The starting design is a nanobody set against a nucleotidase from Paenibacillus, possibly a single domain of the enzyme. All structures and binding effects described here are predicted by computation, not measured.

Target: MHIGVVLDNTVLDATSSYLHFYNKASGLSYTLEDVKDFYFYRLYGWNNTEREKVYHQYGHDIHWNSSAFPMAVEVLQELFISHQISIITARPLLFRDVTIDWLKHNGIRYHNIAFTEDSSRNV

Starting nanobody: EVQLVESGGGLVQPGGSLRLSCAASGRTFGFNSMGWYRQAPGKGRELVAGITGGRGLTGYADSVKGRFTISRDNAKNTLYLQMNSLRPEDTAVYYCAFLLDSGFFSDDVLVIYWGQGTLVTVSS

Predicted starting complex, target first:
């Protein structure tokens, strides 16, 4: 039986990592309680172009320093025993290596990982 | 695979309230990021409200902020949209959506699964 597993904010706390590095990039000190917009970067007064520049500069650090939810790792390890695990992510292919390294570092086992940017291989 | 079934749409007078439900079925890992979108006649789909997986952080479009509340019941695997102070411009088909990434970080949010929609009509 196959299980599709979304990575960001399902397996790991992406929000906290983005907040940390966006604060670092801007010199501001926003907290999770300040997040009121679905397009989080607007909290910093950025347009999408400015957000993209920050993401290219900090994206490796953002992804590497994301913390796995403790229950997520334990449950995934148990599910791997009896299921085929496919990880699905919208992260750009630019950050494929750090994403794979992070999964190994956190002891997360999986059979397949799909990056939606690579749509010909997302199955 | 995941199936999303919306319910709770209907006809309501301006100033009224309605609660939409979205039952998610199928095997998933953890609580995923989800959202409510709406599509008015002749318009594209627009994001109305979202809730992240994990921490359950919420966000709203400016047009509904203060009037709509997104929530979830993890035990029932059900997403809700409480709509108060409804206006004629809220008339639309409302869709539940399963999201890839939260959307709170970037414009890279993709919808993995759509529900079939539930019609909300606000008129006197």

Numbering runs sequentially along each chain, not by an antibody scheme. In CDR1, the binder's F29 lies among target V5, T10, V11, A72, V75, L76 and L79. In CDR2, R55 forms a salt bridge with target D13. CDR3 reaches from the target strands around V6 and I88 to the aromatic F38, F40 and Y41. Each step makes replacements in the binder and is compared with the reference, the best design so far.

## Step 1: L100W and S102P

In CDR3, L100 rests against target V6, I88, T89, A90 and T116, while S102 grazes target N9 and F38. The binder bearing L100W and S102P is predicted to stick far worse than the reference. W100 hydrogen-bonds to target T89 but leaves I88 and T116, and binder L99 and V109 lose target F38. The bulky indole, the rigid proline or both may displace the loop.

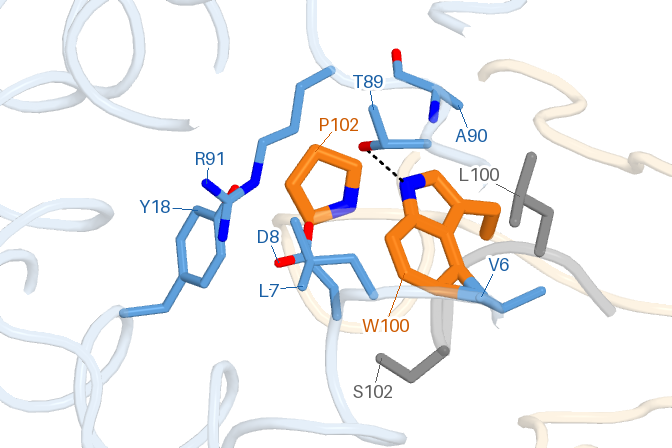
L100W and S102P near target V6, D8, T89 and A90, with old side chains gray, new ones orange and target residues blue. These views use one predicted model apiece and draw its polar contacts as dashes; the description keeps to bonds found in a majority of the models.

## Step 2: N32L and S106A

N32 in CDR1 touches target V6 and hydrogen-bonds to T10; S106 in CDR3 meets target R51. The interaction made by the N32L and S106A variant is computed to lose much of its strength. No reliable pose emerges, so contacts cannot explain the loss.

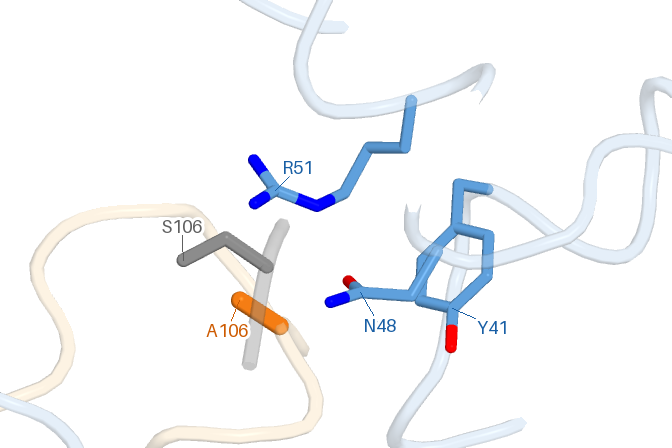
S106A beside target Y41, N48 and R51.

## Step 3: R27S and F29G

In CDR1, R27 touches target M1, and F29 fills the largely hydrophobic patch around target V5 and L76. Owing to R27S and F29G, the modelled complex weakens. Neither new residue holds a steady contact. Losing the ring is the likelier cause, since glycine has no side chain to cover that surface.

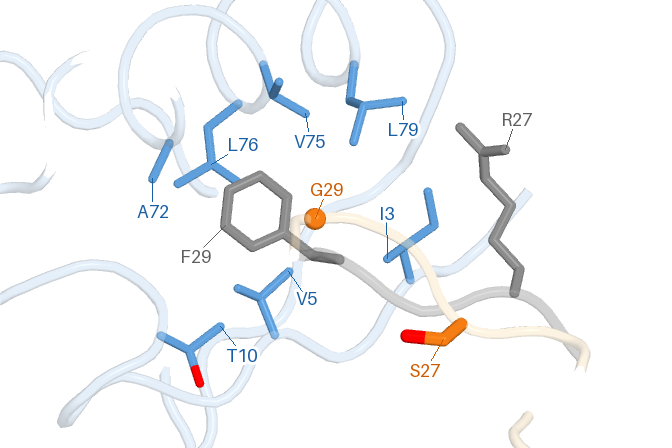
F29G and R27S near target I3, V5, V75, L76 and L79.

## Step 4: S33Y and G50A

S33 in CDR1 brushes target N9, and G50 in CDR2 brushes target F38. With S33Y and G50A in place, the binder is predicted to underperform the reference by far. Its placement is uncertain. Both replacements add volume, perhaps where there is no room.

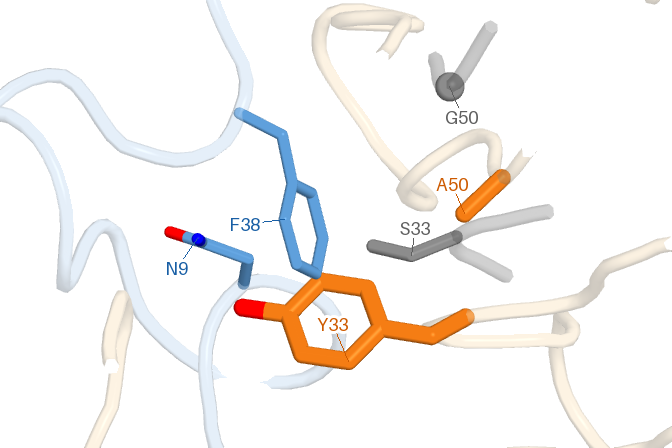
S33Y and G50A with target N9 and F38.

## Step 5: R27Y and F104V

R27 touches target M1. In CDR3, F104 lies against target F38 and F40 and shares a backbone hydrogen bond with F40. R27Y with F104V probably makes little difference to predicted binding, and the reference stays. Y27 settles on target I3, while V104 still touches F40 but loses F38 and the hydrogen bond. Either both positions are tolerant or a gain offsets a loss.

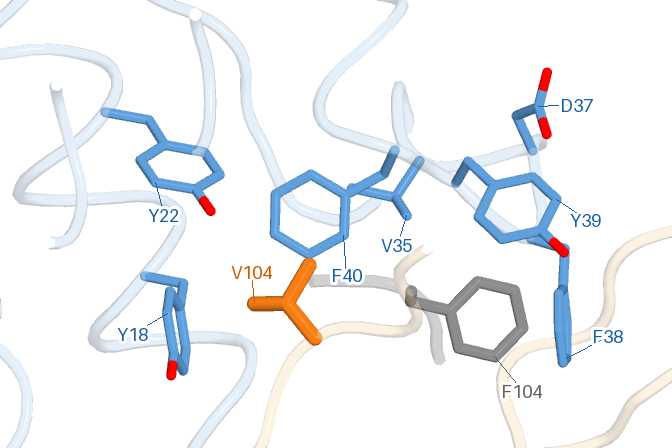
F104V near target F38, Y39 and F40.

## Step 6: N32M and S33K

In CDR1, N32 contacts target V6 and T10, and S33 lies at the edge of target N9. Given N32M and S33K, the binder is expected to bind far worse. The model cannot place it with confidence. Long side chains may crowd this part of the loop.

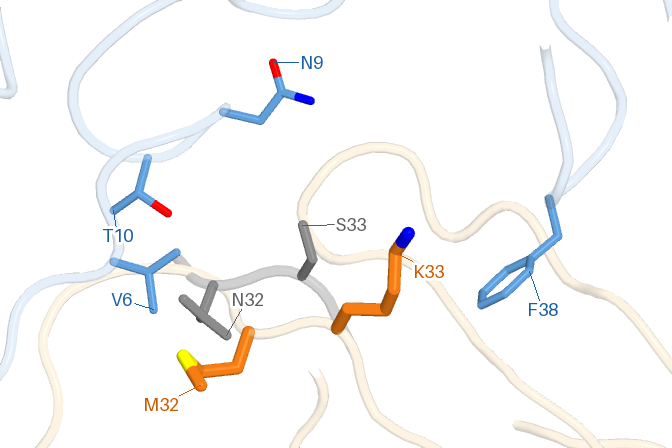
N32M and S33K near target V6, N9, T10 and F38.

## Step 7: N32P and S102L

N32 contacts target V6 and T10, whereas S102 only skims target N9 and F38. The binder bearing N32P and S102L is predicted to stick better and becomes the reference. P32 keeps V6 without the hydrogen bond to T10, and L102 reaches target Y18, Y55, A90 and R91. Leucine plausibly buries surface that serine leaves open, and compact proline may steady CDR1; their shares cannot be separated.

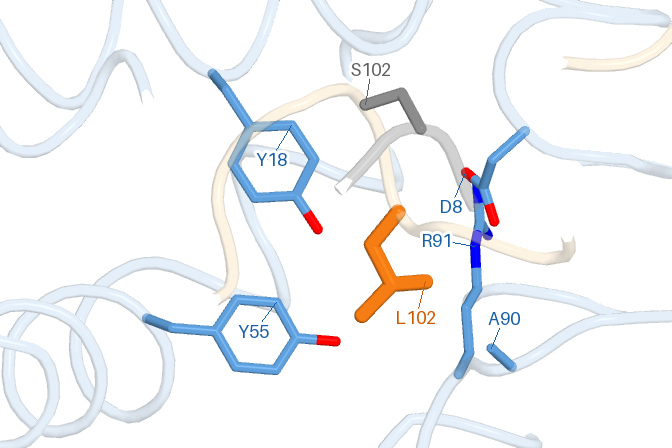
S102L among target Y18, Y55, A90 and R91, with the old binder laid onto the new pose.

## Step 8: T28I and G54V

T28 in CDR1 grazes target I3 and G4, and G54 in CDR2 makes a backbone hydrogen bond with target N9. The interaction made by the T28I and G54V variant gains predicted strength, making it the new reference. V54 keeps the bond and adds contact with target T10 and F69. I28 remains peripheral, but binder R27 and F29 now bond to the backbone of target G4, and binder R55 reaches F69. Added packing and backbone pairing may both contribute.

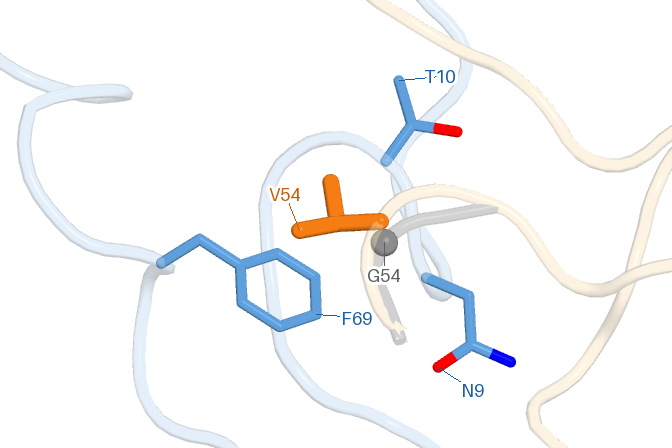
G54V beside target N9, T10 and F69.

## Step 9: L100N and G103P

L100 now rests on target V6, I88 and A90, and its CDR3 neighbour G103 skirts target D8, N9, A14, T15 and Y18. Owing to L100N and G103P, the computed complex weakens. N100 hydrogen-bonds to target T116 and the A90 backbone but leaves V6; P103 meets target F38. Polar bonds may not repay the lost hydrophobic contact, and proline may strain the loop.

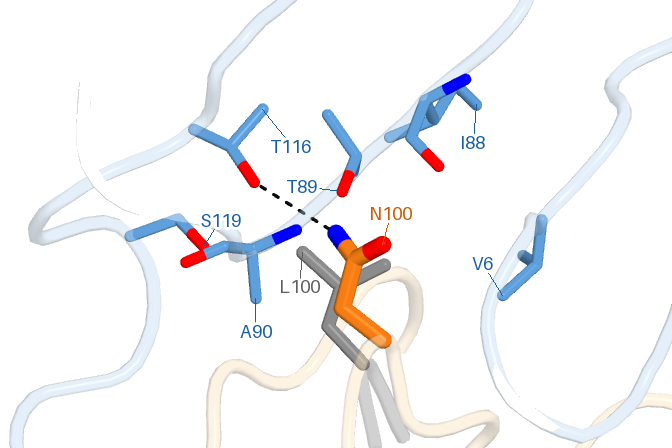
L100N near target V6, I88, A90 and T116.

## Step 10: R55S and L100Q

R55 pairs with target D13, hydrogen-bonds to S16 and leans on L32 and F69; L100 covers target V6, I88 and A90. With R55S and L100Q in place, the binder is expected to fall far below the reference. The pose shifts, and both S55 and binder V54 lose their hold. Q100 bonds to target T89 and the A90 and R91 backbone, apparently too little to make up for the lost salt bridge and packing.

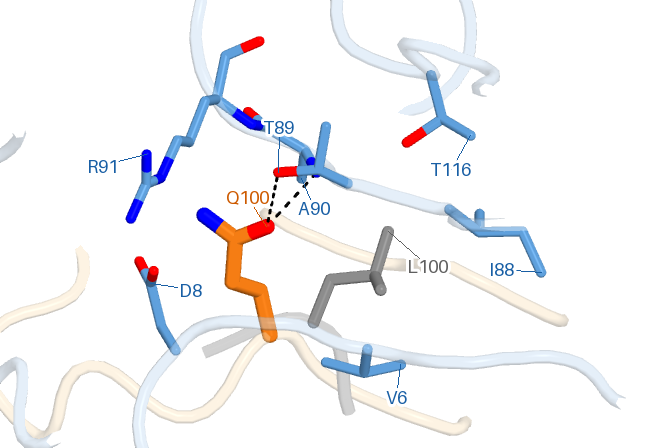
L100Q near target V6, I88, T89, A90 and R91.

## Step 11: F31M and D108I

F31 in CDR1 lightly touches target N9 and T10, and D108 in CDR3 has no stable partner. F31M with D108I is predicted to impair binding. M31 remains marginal, I108 just reaches target A90, and binder R55 loses target F69. These small changes do not clearly explain the result.

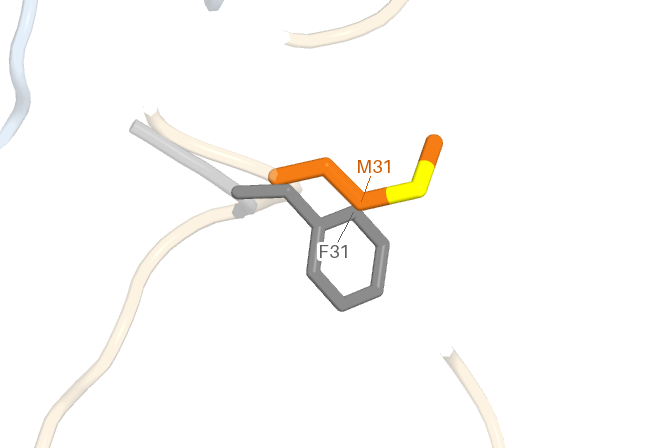
F31M, with no target residue close enough to be drawn.

## Step 12: R55Y and I112G

R55 holds target D13, S16, L32 and F69, while I112 in CDR3 brushes target V6, I88, S119 and N122. Given R55Y and I112G, the binder is predicted to bind worse. The binder's Y55 hydrogen-bonds to D13 and S16, but a neutral phenol cannot form the salt bridge, which may account for the drop. G112 has no steady contact, and binder V54 loses its backbone bond to target N9.

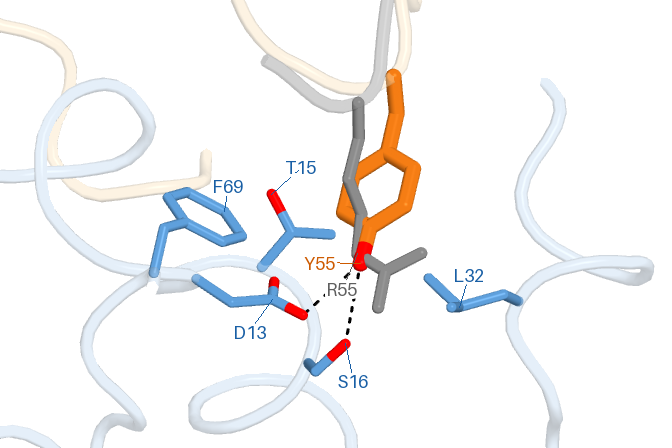
R55Y among target D13, T15, S16, L32 and F69.

## Step 13: L57S and L99E

L57 in CDR2 grazes target T15 and L32, and L99 in CDR3 grazes target V6. The binder bearing L57S and L99E is predicted to stick far worse. Neither new residue engages the target, and binder R55 loses packing against target D13 and F69. The leucines may support the loops, or glutamate may be costly near a hydrophobic surface.

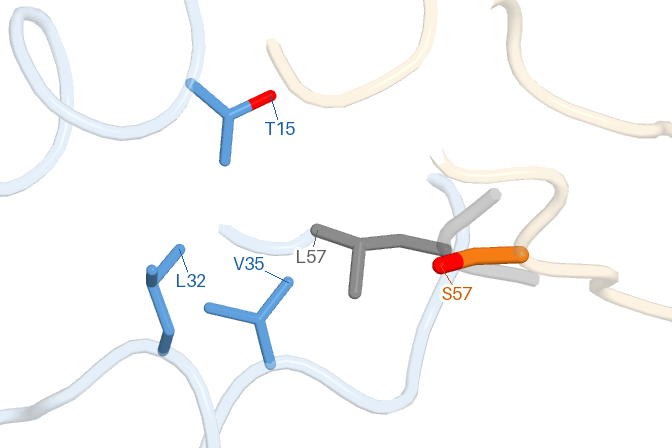
L57S near target T15, L32 and V35.

## Step 14: I28V and P32F

In CDR1, I28 skims target I3 and G4, and P32 sits on target V6. The interaction made by the I28V and P32F variant is computed to lose strength sharply. No dependable pose is found. As with leucine and methionine at binder position 32, excess bulk is a plausible cause, though none is tested alone.

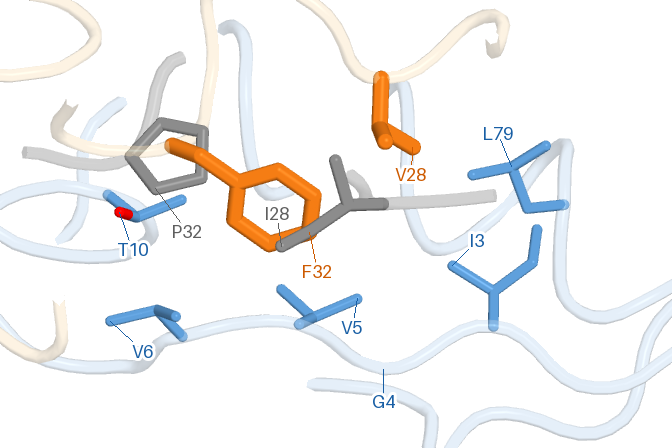
P32F and I28V near target I3, G4, V6 and T10.

## Step 15: V54I and S106A

V54 bonds to the backbone of target N9 and touches T10 and F69; S106 now only borders target Y39, Y41, N48 and R51. Owing to V54I and S106A, the modelled complex weakens. I54 keeps N9 and F69 but loses T10, and binder R55 leaves F69. Isoleucine may be slightly too large. A106 borders the same residues as before, although its missing hydroxyl could also matter.

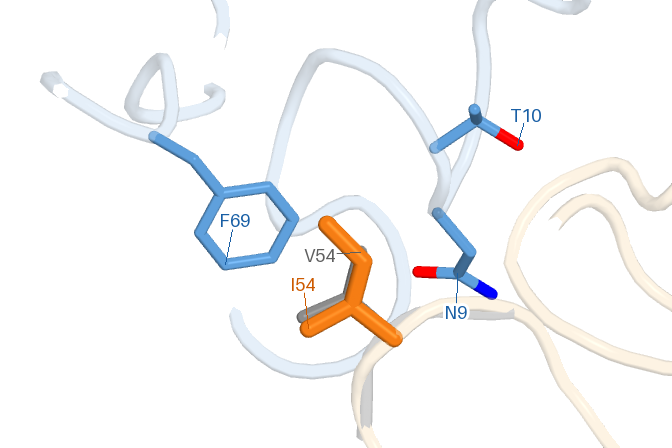
V54I beside target N9, T10 and F69.

## Step 16: R55G and F105L

R55 engages target D13, S16, L32 and F69. F105 in CDR3 lies on target F38 and Y39 and bonds to the F38 backbone. With R55G and F105L in place, the binder is predicted to underperform the reference greatly. G55 holds nothing steadily, L105 moves to target Y18, R51 and Y55, and CDR1 loses its backbone bonds to target G4. Removing a charged and an aromatic anchor together seems to unsettle the wider interface.

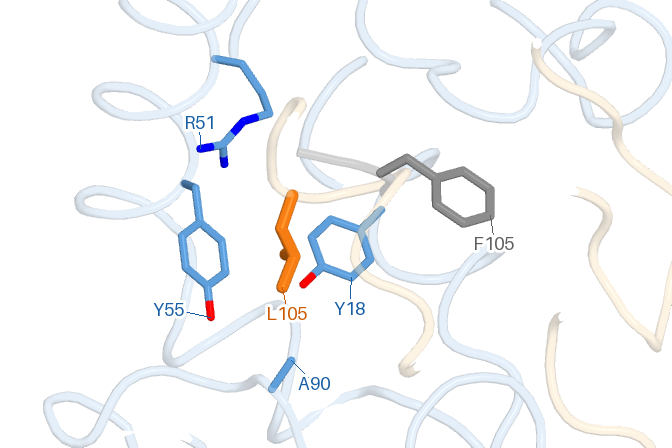
F105L near target Y18, R51, Y55 and A90, with the old binder laid onto the new pose.

## What the target asks of a binder

The best design is that of step 8, carrying T28I, N32P, G54V and S102L. It is predicted to bind far better than the start, with a confidently modelled interface.

Final nanobody: EVQLVESGGGLVQPGGSLRLSCAASGRIFGFPSMGWYRQAPGKGRELVAGITGVRGLTGYADSVKGRFTISRDNAKNTLYLQMNSLRPEDTAVYYCAFLLDLGFFSDDVLVIYWGQGTLVTVSS

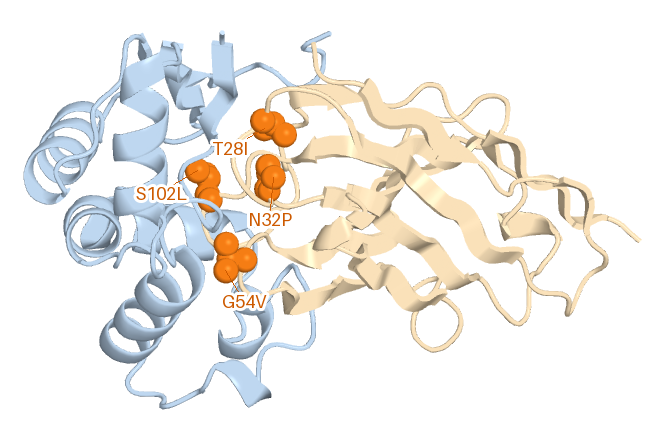
The whole final complex, with the target pale blue, the binder pale orange and side chains that differ from the start as orange spheres.

Because replacements come in pairs, preferences at single positions are inferences. The predictions favor hydrophobic side chains of fitting size: phenylalanine at binder position 29 for the patch around target V5 and L76, compact proline at 32 against target V6, and valine at 54 against target T10 and F69. In CDR3 they favor leucine at 100 over target V6, I88 and A90, leucine at 102 by target A90 and R91, and phenylalanine at 105 on target F38 and Y39. Arginine at 55, paired with target D13, and backbone bonds to target G4, N9 and F38 supply polar anchors. Binder positions 27 and 104 appear more forgiving.

The predictions argue against bulk at binder positions 32 and 33, tryptophan or polar amides at 100, and removing the ring at 29 or the charge at 55. They also caution against making the leucines at 57 and 99 polar, however little those residues touch the target.